Which part of the target does the binder cover? It covers a mostly helical patch, joined by one loop residue, where greasy side chains sit among positive and negative charges. The target is the MPN domain of UPF0758 protein Pcryo_2119, from the bacterium Psychrobacter cryohalolentis. The binder is a nanobody, a single antibody domain that reaches its target largely through three loops, CDR1, CDR2 and CDR3. Every structure and every effect on binding described here comes from a prediction model, not from a laboratory test.

Target sequence: GLGRSQMVKDYISTQLRGEPREVFAVLCLDNALNLINFEILFTGGISSCSVCIKHVLRHALSHAASQLIIAHNHPHTDAKPSTADNLLTYELKKACDLIDLSLIDHVIVGRNETLSYAENSLP
Starting binder sequence: DVQLQESGGGLVQAGGSLRLSCAASGSISSFFVTGWWRQAPGKEREFVARITSSGSILLADSVKGRFTISIDSAENTLALQMNRLKPEDTAVYYCFALDDRAYWGQGTQVTVSS

A model of the two together, with the target as the first chain:
């Protein structure tokens, strides 16, 4: 499974590295952190308005996921989280908690680096 | 606007059973997810169970084998059947529904005496 944080970051970077536009992906995981599914769900600018939390949750439950990682890229800038990224992460985590689904990380792939919310104690 | 109302709480002896119901002002079966949380005095809220519109069920480990969650389409209610009740099941039980946003009921008291 995807047990180590660096292995997860490398996998996500490999999947999103060549994407010329902003995309938003979801990793569906089981309780043992084995990857069930990776899928790009949205394209274009990332914001709480452009990412449908209900769609993310419906996707996760359709794969019988118990844990999630979300990811997106900044194809032209660094991996620093925006205010919109933070708001989305906060709202999605609340929705996941309500239905006993665990959002365990948000990974941002910048032009030259990759950032994990969990590794940086981000909200 | 969606309103949720729990019923069926009360006092029961350990080993007994209770059935909680949650009625909605709209169609209960149309919500993306419906379920139950509970809160014992002095403790944080605890997930109990949820059921999706497609019928997928999740129960907390502490209640597996004892509780059952279901949707009664004819009565338009979400139900929680609680069997082999223990004193540690004592709590206020809250119904929730999730669709475009979360909706909560007012709660119903369940008290299990030894």
């Amino acid at each position: 499974g995807l047990g180590r944080s660096q292995m997860v970051k490398d996998y996500i970077s490999t999947q999103l590295r060549g994407e010329p536009r902003e995309v938003f992906a979801v990793l569906c995981l089981d309780n043992a952190l084995n990857l069930i599914n990776f899928e790009i769900l949205f394209t274009g600018g990332i914001s709480s308005c452009s990412v449908c939390i209900k769609h993310v949750l419906r996707h996760a439950l359709s794969h019988a996921a118990s844990q999630l990682i979300i990811a997106h890229n900044h194809p032209h800038t660094d991996a620093k989280p925006s205010t919109a990224d933070n708001l989305l992460t906060y709202e999605l985590k609340k929705a996941c908690d309500l239905i006993d689904l665990s959002l365990i990380d948000h990974v941002i792939v910048g032009r030259n680096e990759t950032l994990s919310y969990a590794e940086n104690s981000l909200p | 606007d969606v309103q949720l109302q729990e019923s069926g709480g009360g006092l029961v002896q350990a080993g007994g059973s209770l059935r909680l119901s949650c009625a909605a002002s709209g169609s209960i079966s149309s919500f993306f997810v419906t379920g139950w949380w509970r809160q014992a005095p002095g403790k944080e809220r605890e997930f109990v169970a949820r059921i999706t519109s497609s019928g997928s069920i999740l129960l907390a480990d502490s209640v597996k084998g004892r509780f059952t969650i279901s949707i009664d389409s004819a009565e338009n209610t979400l139900a929680l059947q609680m069997n082999r009740l223990k004193p540690e099941d004592t709590a206020v039980y809250y119904c929730f529904a999730l669709d475009d946003r979360a909706y909560w009921g007012q709660g119903t008291q369940v008290t299990v005496s030894s």

How does the starting design hold on? Residues are numbered straight along each chain, so the binder's numbers follow no antibody scheme. In CDR1, binder Phe32 lies against target Lys54, Leu57, Arg58 and Leu61, and Val33 touches Ile99. In CDR3, Phe96 rests on target Leu98 and Ile99, binder Leu98 meets target Leu98, and Asp99 forms a salt bridge with Lys54. CDR2 adds Leu58, against target Asp100. The framework helps too: Trp37 and Trp104 contact target Leu98, with the Trp37 side chain also hydrogen-bonding to that residue's backbone, and Phe47 sits against Asp100.

How are the candidates compared? Each is set against the baseline, the best design so far, and replaces it only if it is predicted to bind better.

Real talk, is swapping arginine 50 to histidine together with phenylalanine 96 to tyrosine bad news for binding?

Yes, predicted binding suffers badly, and the baseline stays. Arg50, in CDR2, only grazes target Leu61 and Ile99, while Phe96 lies firmly on Leu98 and Ile99. The model finds no placement it trusts for this candidate, so the new contacts are unknown. One possible reason is that tyrosine brings a polar hydroxyl to a greasy spot, but two swaps arrive together and neither can be blamed alone.

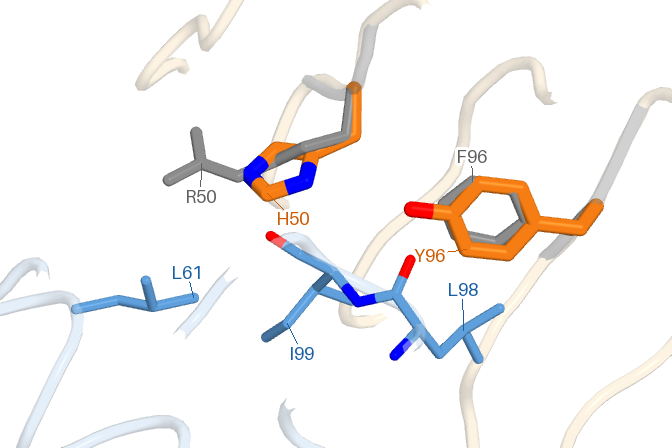
Arginine 50 to histidine and phenylalanine 96 to tyrosine in the binder, laid onto the earlier design's pose, with target Leu61, Leu98 and Ile99; old side chains are gray, new ones orange and target residues blue. Each close-up shows one of several predicted models, with close polar atoms joined by dashes; the description keeps to bonds found in a majority of the models.

Would the candidate with arginine 50 to tyrosine and leucine 98 to valine bind the target less well than the baseline?

Yes, far less well, by prediction, so the baseline is unchanged. Arg50 has only its light touch on Leu61 and Ile99 to lose, and binder Leu98 has its contact with target Leu98. Again no reliable placement emerges. Valine is smaller than leucine and may fill the space less well, though the pair leaves each swap's share open.

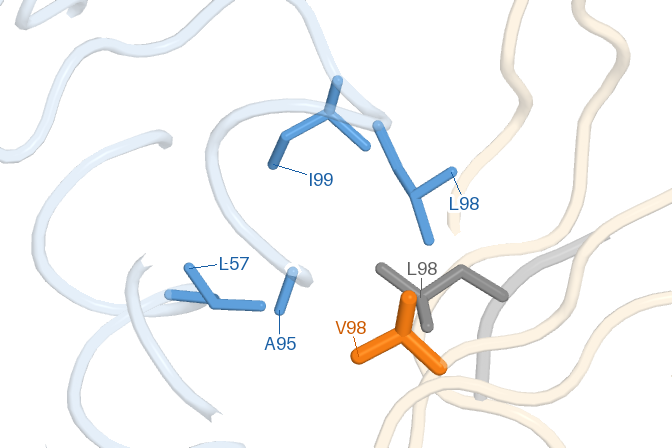
Leucine 98 to valine in the binder, with target Leu57, Ala95, Leu98 and Ile99.

Could you be kind and say whether, after phenylalanine 96 to tyrosine alone, the binder attaches to the target better than before?

No, it is predicted to attach much less well, and the baseline holds. This CDR3 residue gives up a well-defined contact with target Leu98 and Ile99, and the model offers no dependable picture of what replaces it. The two rings are alike except for tyrosine's hydroxyl, so the added polarity is a plausible culprit. Here the swap stands alone, so the predicted loss belongs to it.

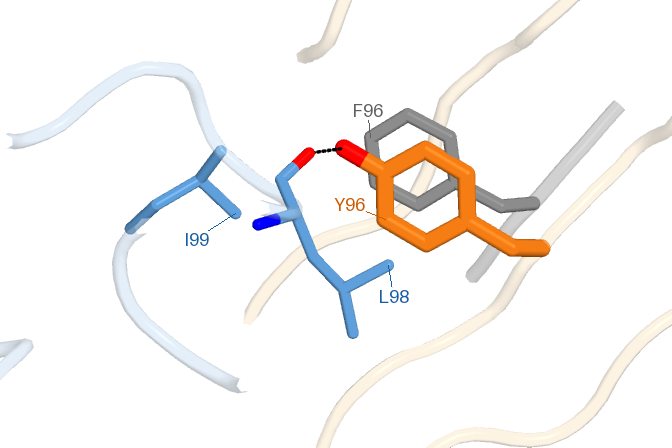
Phenylalanine 96 to tyrosine in the binder, with target Leu98 and Ile99.

Is it bad news for binding when phenylalanine 96 becomes aspartate and leucine 98 becomes serine?

Yes, the predicted loss is large, and the baseline remains. In the baseline both CDR3 side chains are greasy and both meet target Leu98, with Phe96 reaching Ile99 as well. The candidate's own contacts can't be read, because its modelled position isn't trustworthy. Putting a charge and a small polar group where two greasy side chains were probably costs hydrophobic contact, but the two effects can't be separated.

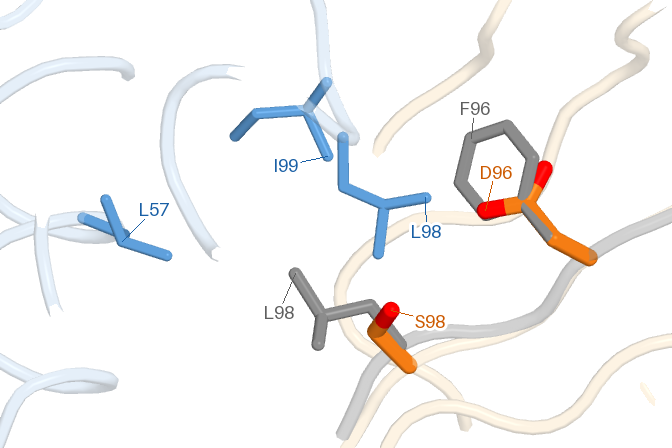
Phenylalanine 96 to aspartate and leucine 98 to serine in the binder, laid onto the earlier design's pose, with target Leu57, Leu98 and Ile99.

Would a candidate with phenylalanine 32 to arginine bind less well than the baseline?

Yes, far less well, the model predicts, and the baseline doesn't change. Phe32 is the CDR1 residue that lies across target Lys54, Leu57, Arg58 and Leu61. What arginine does there is unclear, since the model can't place this candidate reliably. A likely problem is charge: arginine is positive, and so are two of those four neighbors.

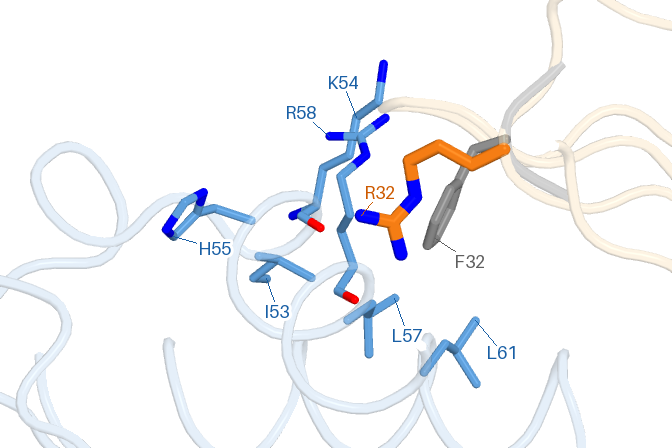
Phenylalanine 32 to arginine in the binder, laid onto the earlier design's pose, with target Ile53, Lys54, His55, Leu57, Arg58 and Leu61.

After serine 53 to aspartate, does the binder attach to the target better than before?

Yes, much better, according to the prediction, and this candidate becomes the new baseline. Ser53, in CDR2, has no steady contact with the target. Asp53 forms a salt bridge with target Arg58. The gain plausibly comes from opposite charges meeting where the binder previously contributed nothing.

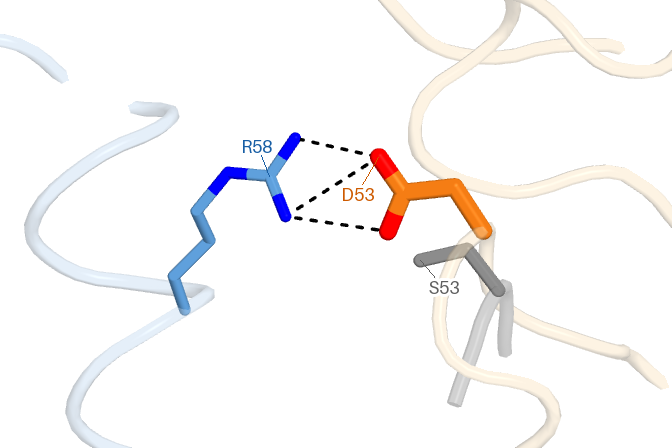
Serine 53 to aspartate in the binder, with target Arg58.

With Asp53 now in place, is phenylalanine 96 to lysine plus leucine 98 to valine bad news for binding?

Yes, predicted binding drops a long way, and the Asp53 baseline stays. This time the contacts are visible. Lys96 hydrogen-bonds to the backbone of target Leu98 and forms a salt bridge with Asp100, and Val98 touches Leu98 and Ile99. But the whole pose shifts. Arg50 and Thr52 now lean on Leu61, with Arg50 also hydrogen-bonding to its backbone, while Trp37 loses both its contacts with target Leu98 and Phe47 loses Asp100. The new polar links apparently don't repay the lost framework contacts, and the two swaps can't be judged apart.

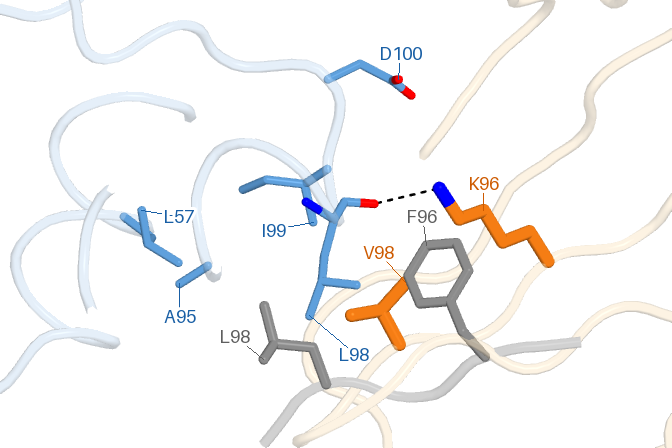
Phenylalanine 96 to lysine and leucine 98 to valine in the binder, with target Leu57, Ala95, Leu98, Ile99 and Asp100.

Would the phenylalanine 32 to tryptophan candidate bind less well than the baseline?

Yes, much less well, as modelled, so nothing is carried forward. Phe32 still covers Lys54, Leu57, Arg58 and Leu61 in the baseline, and the model gives no firm position for its replacement. Tryptophan is also aromatic, so losing aromatic character can't be the explanation. Its extra bulk may simply be too much here.

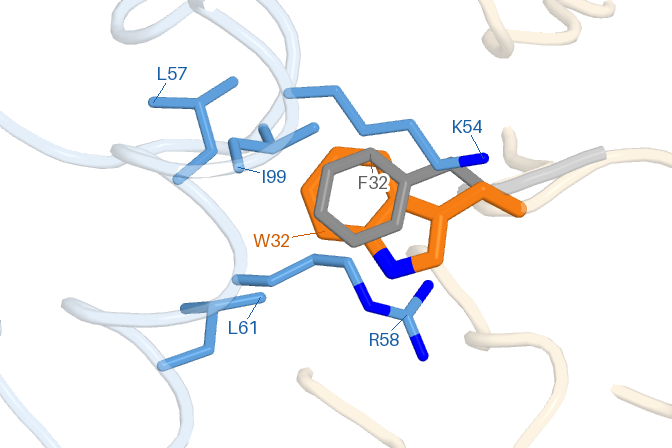
Phenylalanine 32 to tryptophan in the binder, with target Lys54, Leu57, Arg58, Leu61 and Ile99.

Does the binder hold the target better once phenylalanine 32 becomes leucine and aspartate 53 becomes valine?

No, the prediction is for much weaker binding, and the baseline stands. Leu32 keeps Leu57, Arg58 and Leu61 but lets go of Lys54. Val53 has no steady contact, so the salt bridge with Arg58 is gone. Small gains appear elsewhere: Thr52 reaches Leu61, binder Leu98 reaches Ile99, and Asp99 lies closer against Lys54. The lost charge pair probably matters, but the smaller side chain at 32 may contribute too.

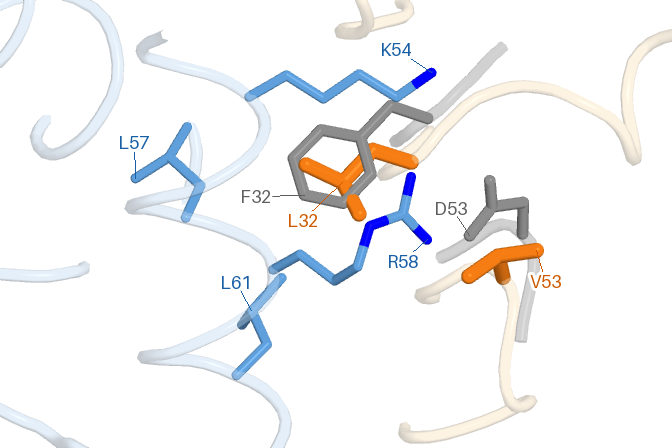
Phenylalanine 32 to leucine and aspartate 53 to valine in the binder, with target Lys54, Leu57, Arg58 and Leu61.

Is phenylalanine 96 to tryptophan bad news for binding?

Yes, it is predicted to cost a great deal, and the baseline is kept. Phe96 has its usual partners, target Leu98 and Ile99, and no trustworthy arrangement shows what tryptophan does with them. Tryptophan is large and aromatic, so greasy surface isn't lacking. Size is the likelier difficulty.

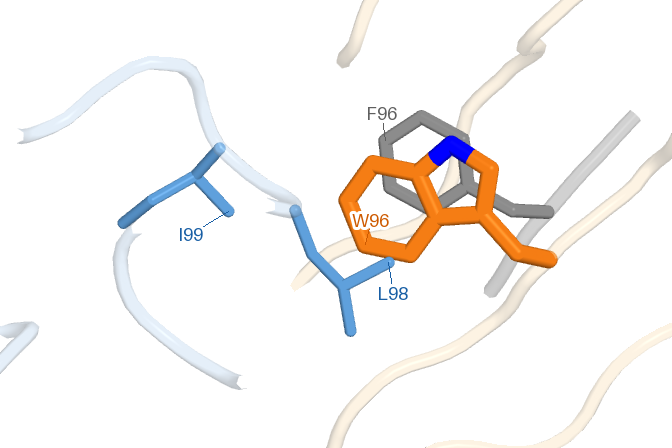
Phenylalanine 96 to tryptophan in the binder, with target Leu98 and Ile99.

Would the candidate with arginine 50 to glycine bind the target less well than the baseline?

Yes, far less well, by prediction, and the baseline is untouched. Arg50 makes only faint contact with Leu61 and Ile99, and glycine, having no side chain beyond a hydrogen, makes none. Nearby, binder Leu58 trades Asp100 for Ile99. These changes look too small to explain so large a predicted drop, so the cause stays open.

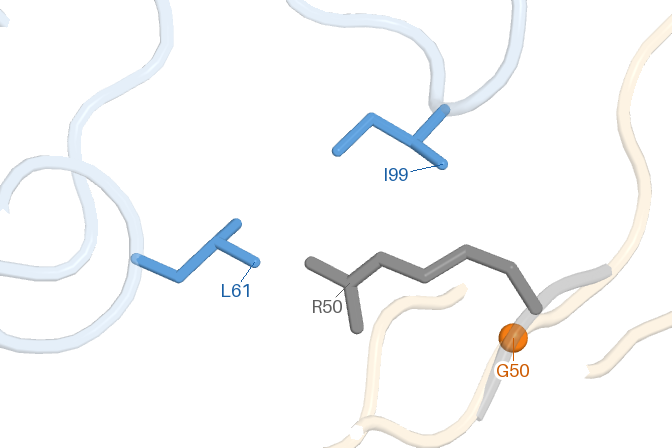
Arginine 50 to glycine in the binder, with target Leu61 and Ile99.

And if arginine 50 to glycine is joined by leucine 98 to glutamate, does the binder attach better than before?

No, it is expected to attach much less well, and the baseline remains. Glycine at 50 already brings a large predicted loss by itself, so this result says little about position 98. Glutamate would set a negative charge where binder Leu98 meets target Leu98, a poor match on paper, but the model provides no usable pose to check.

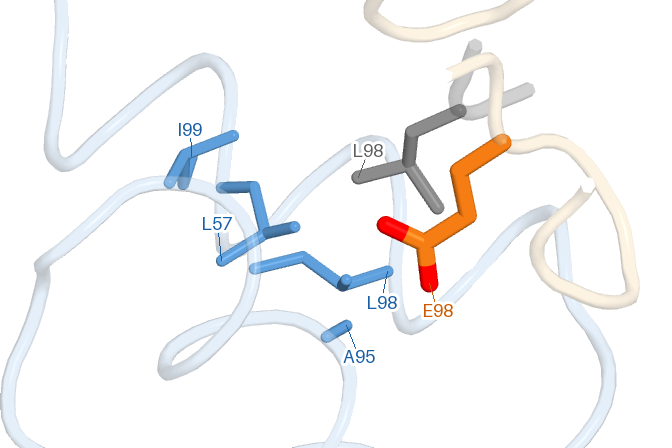
Leucine 98 to glutamate in the binder, with target Leu57, Ala95, Leu98 and Ile99.

Is threonine 52 to valine bad news for binding?

No, it's neutral news: predicted binding stays about the same, and the baseline isn't replaced. Thr52, in CDR2, only skims target Leu61, while Val52 makes fuller contact with it. The side chains are similar in size, and valine's greasier surface seems to add little here.

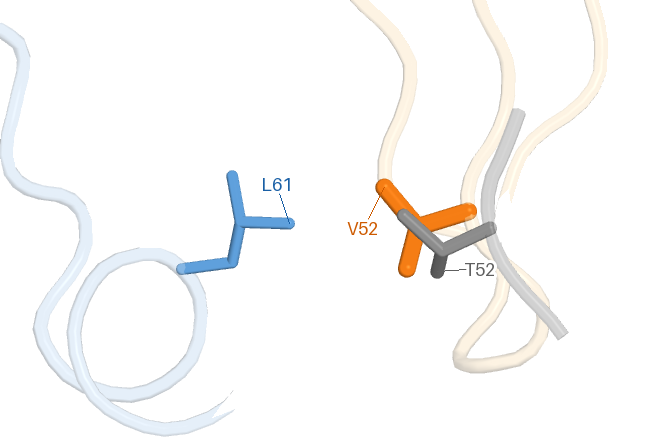
Threonine 52 to valine in the binder, with target Leu61.

Would a candidate with phenylalanine 32 to tryptophan and alanine 102 to serine bind less well than the baseline?

Yes, much less well, the model suggests, and the baseline carries on. Ala102, in CDR3, has only a slight contact with target Leu98, whereas Phe32 has four partners. No placement is reliable enough to show the new contacts. Tryptophan at 32 already brings a large predicted loss alone, probably through its bulk, so the serine's effect can't be told.

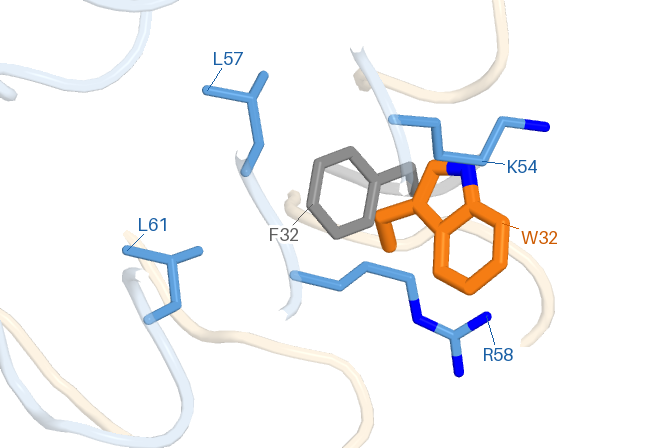
Phenylalanine 32 to tryptophan in the binder, with target Lys54, Leu57, Arg58 and Leu61.

With serine 56 to leucine and leucine 58 to lysine, does the binder attach to the target better than before?

Yes, it is predicted to attach better, a plain gain, and this candidate becomes the baseline. Both positions are in CDR2. Ser56 has no steady contact, while Leu56 lies on target Leu61. Leu58 merely rests against Asp100, while Lys58 forms a salt bridge with it and hydrogen-bonds to its backbone. Arg50 also gains contact with Ile99, including a hydrogen bond to its backbone. Greasy meeting greasy and positive meeting negative both fit the result, but the pair doesn't show which counts more.

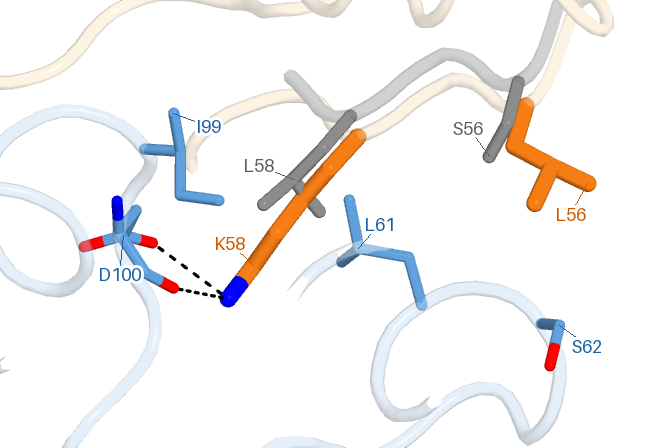
Serine 56 to leucine and leucine 58 to lysine in the binder, with target Leu61, Ser62, Ile99 and Asp100.

On this new baseline, is threonine 52 to tyrosine bad news for binding?

Yes, predicted binding falls sharply, and the baseline stays. Tyr52 does lie against target Leu61, but Leu56 loses that same residue. Trp37 loses its hydrogen bond to the backbone of Leu98, and Phe47 loses Asp100. Arg50 turns to the backbone of Leu98 and a salt bridge with Asp100. Tyrosine's bulk probably displaces neighbors whose contacts are worth more than its own.

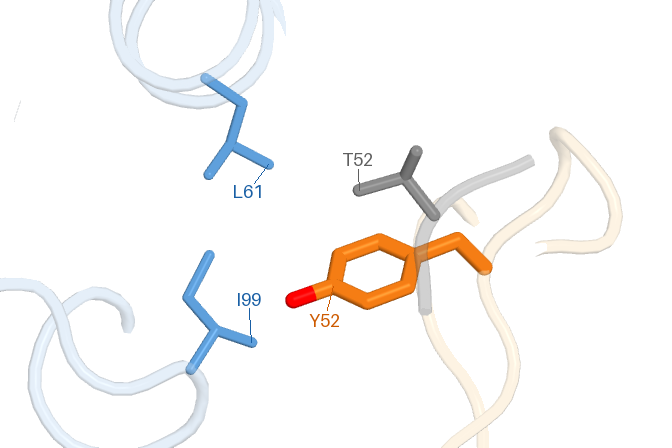
Threonine 52 to tyrosine in the binder, with target Leu61 and Ile99.

So which design finishes as the best? It is the starting nanobody with three CDR2 changes, serine 53 to aspartate, serine 56 to leucine and leucine 58 to lysine, and it is predicted to bind far better than the start.

Final binder sequence: DVQLQESGGGLVQAGGSLRLSCAASGSISSFFVTGWWRQAPGKEREFVARITDSGLIKLADSVKGRFTISIDSAENTLALQMNRLKPEDTAVYYCFALDDRAYWGQGTQVTVSS

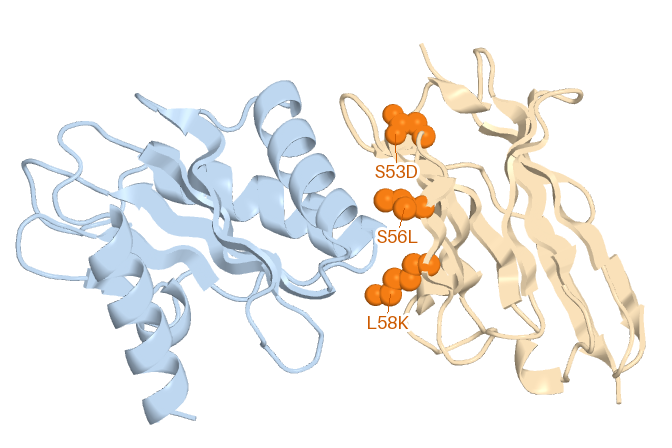
The whole final complex, with the target in pale blue, the binder in pale orange and the side chains that differ from the start as orange spheres.

What, then, does this target want from a binder? The predictions favor phenylalanine at 96, against target Leu98 and Ile99: tyrosine and tryptophan each do much worse alone, and aspartate and lysine fail in pairs. They favor phenylalanine at 32 as well, beside Lys54, Leu57 and Arg58. Arginine and tryptophan are both costly there, while leucine is tested only alongside the loss of Asp53.

In CDR2, a negative side chain at 53 suits Arg58. A greasy one at 56 for Leu61 and a positive one at 58 for Asp100 look favorable together, though their shares are unknown. Arginine at 50 is worth keeping, since glycine alone is predicted to be very costly, for reasons the contacts don't fully explain. Position 52 tolerates valine but not bulky tyrosine.

Binder Leu98 is changed only in company, so its own value is unsettled. Val33, Trp37, Phe47, Asp99 and Trp104 are never changed, yet all touch the target in the final model, which makes them sensible to leave alone. The main things to avoid are polar, charged or oversized replacements at 96, added positive charge or bulk at 32, and any swap whose new contact pushes Trp37 and Phe47 off the target.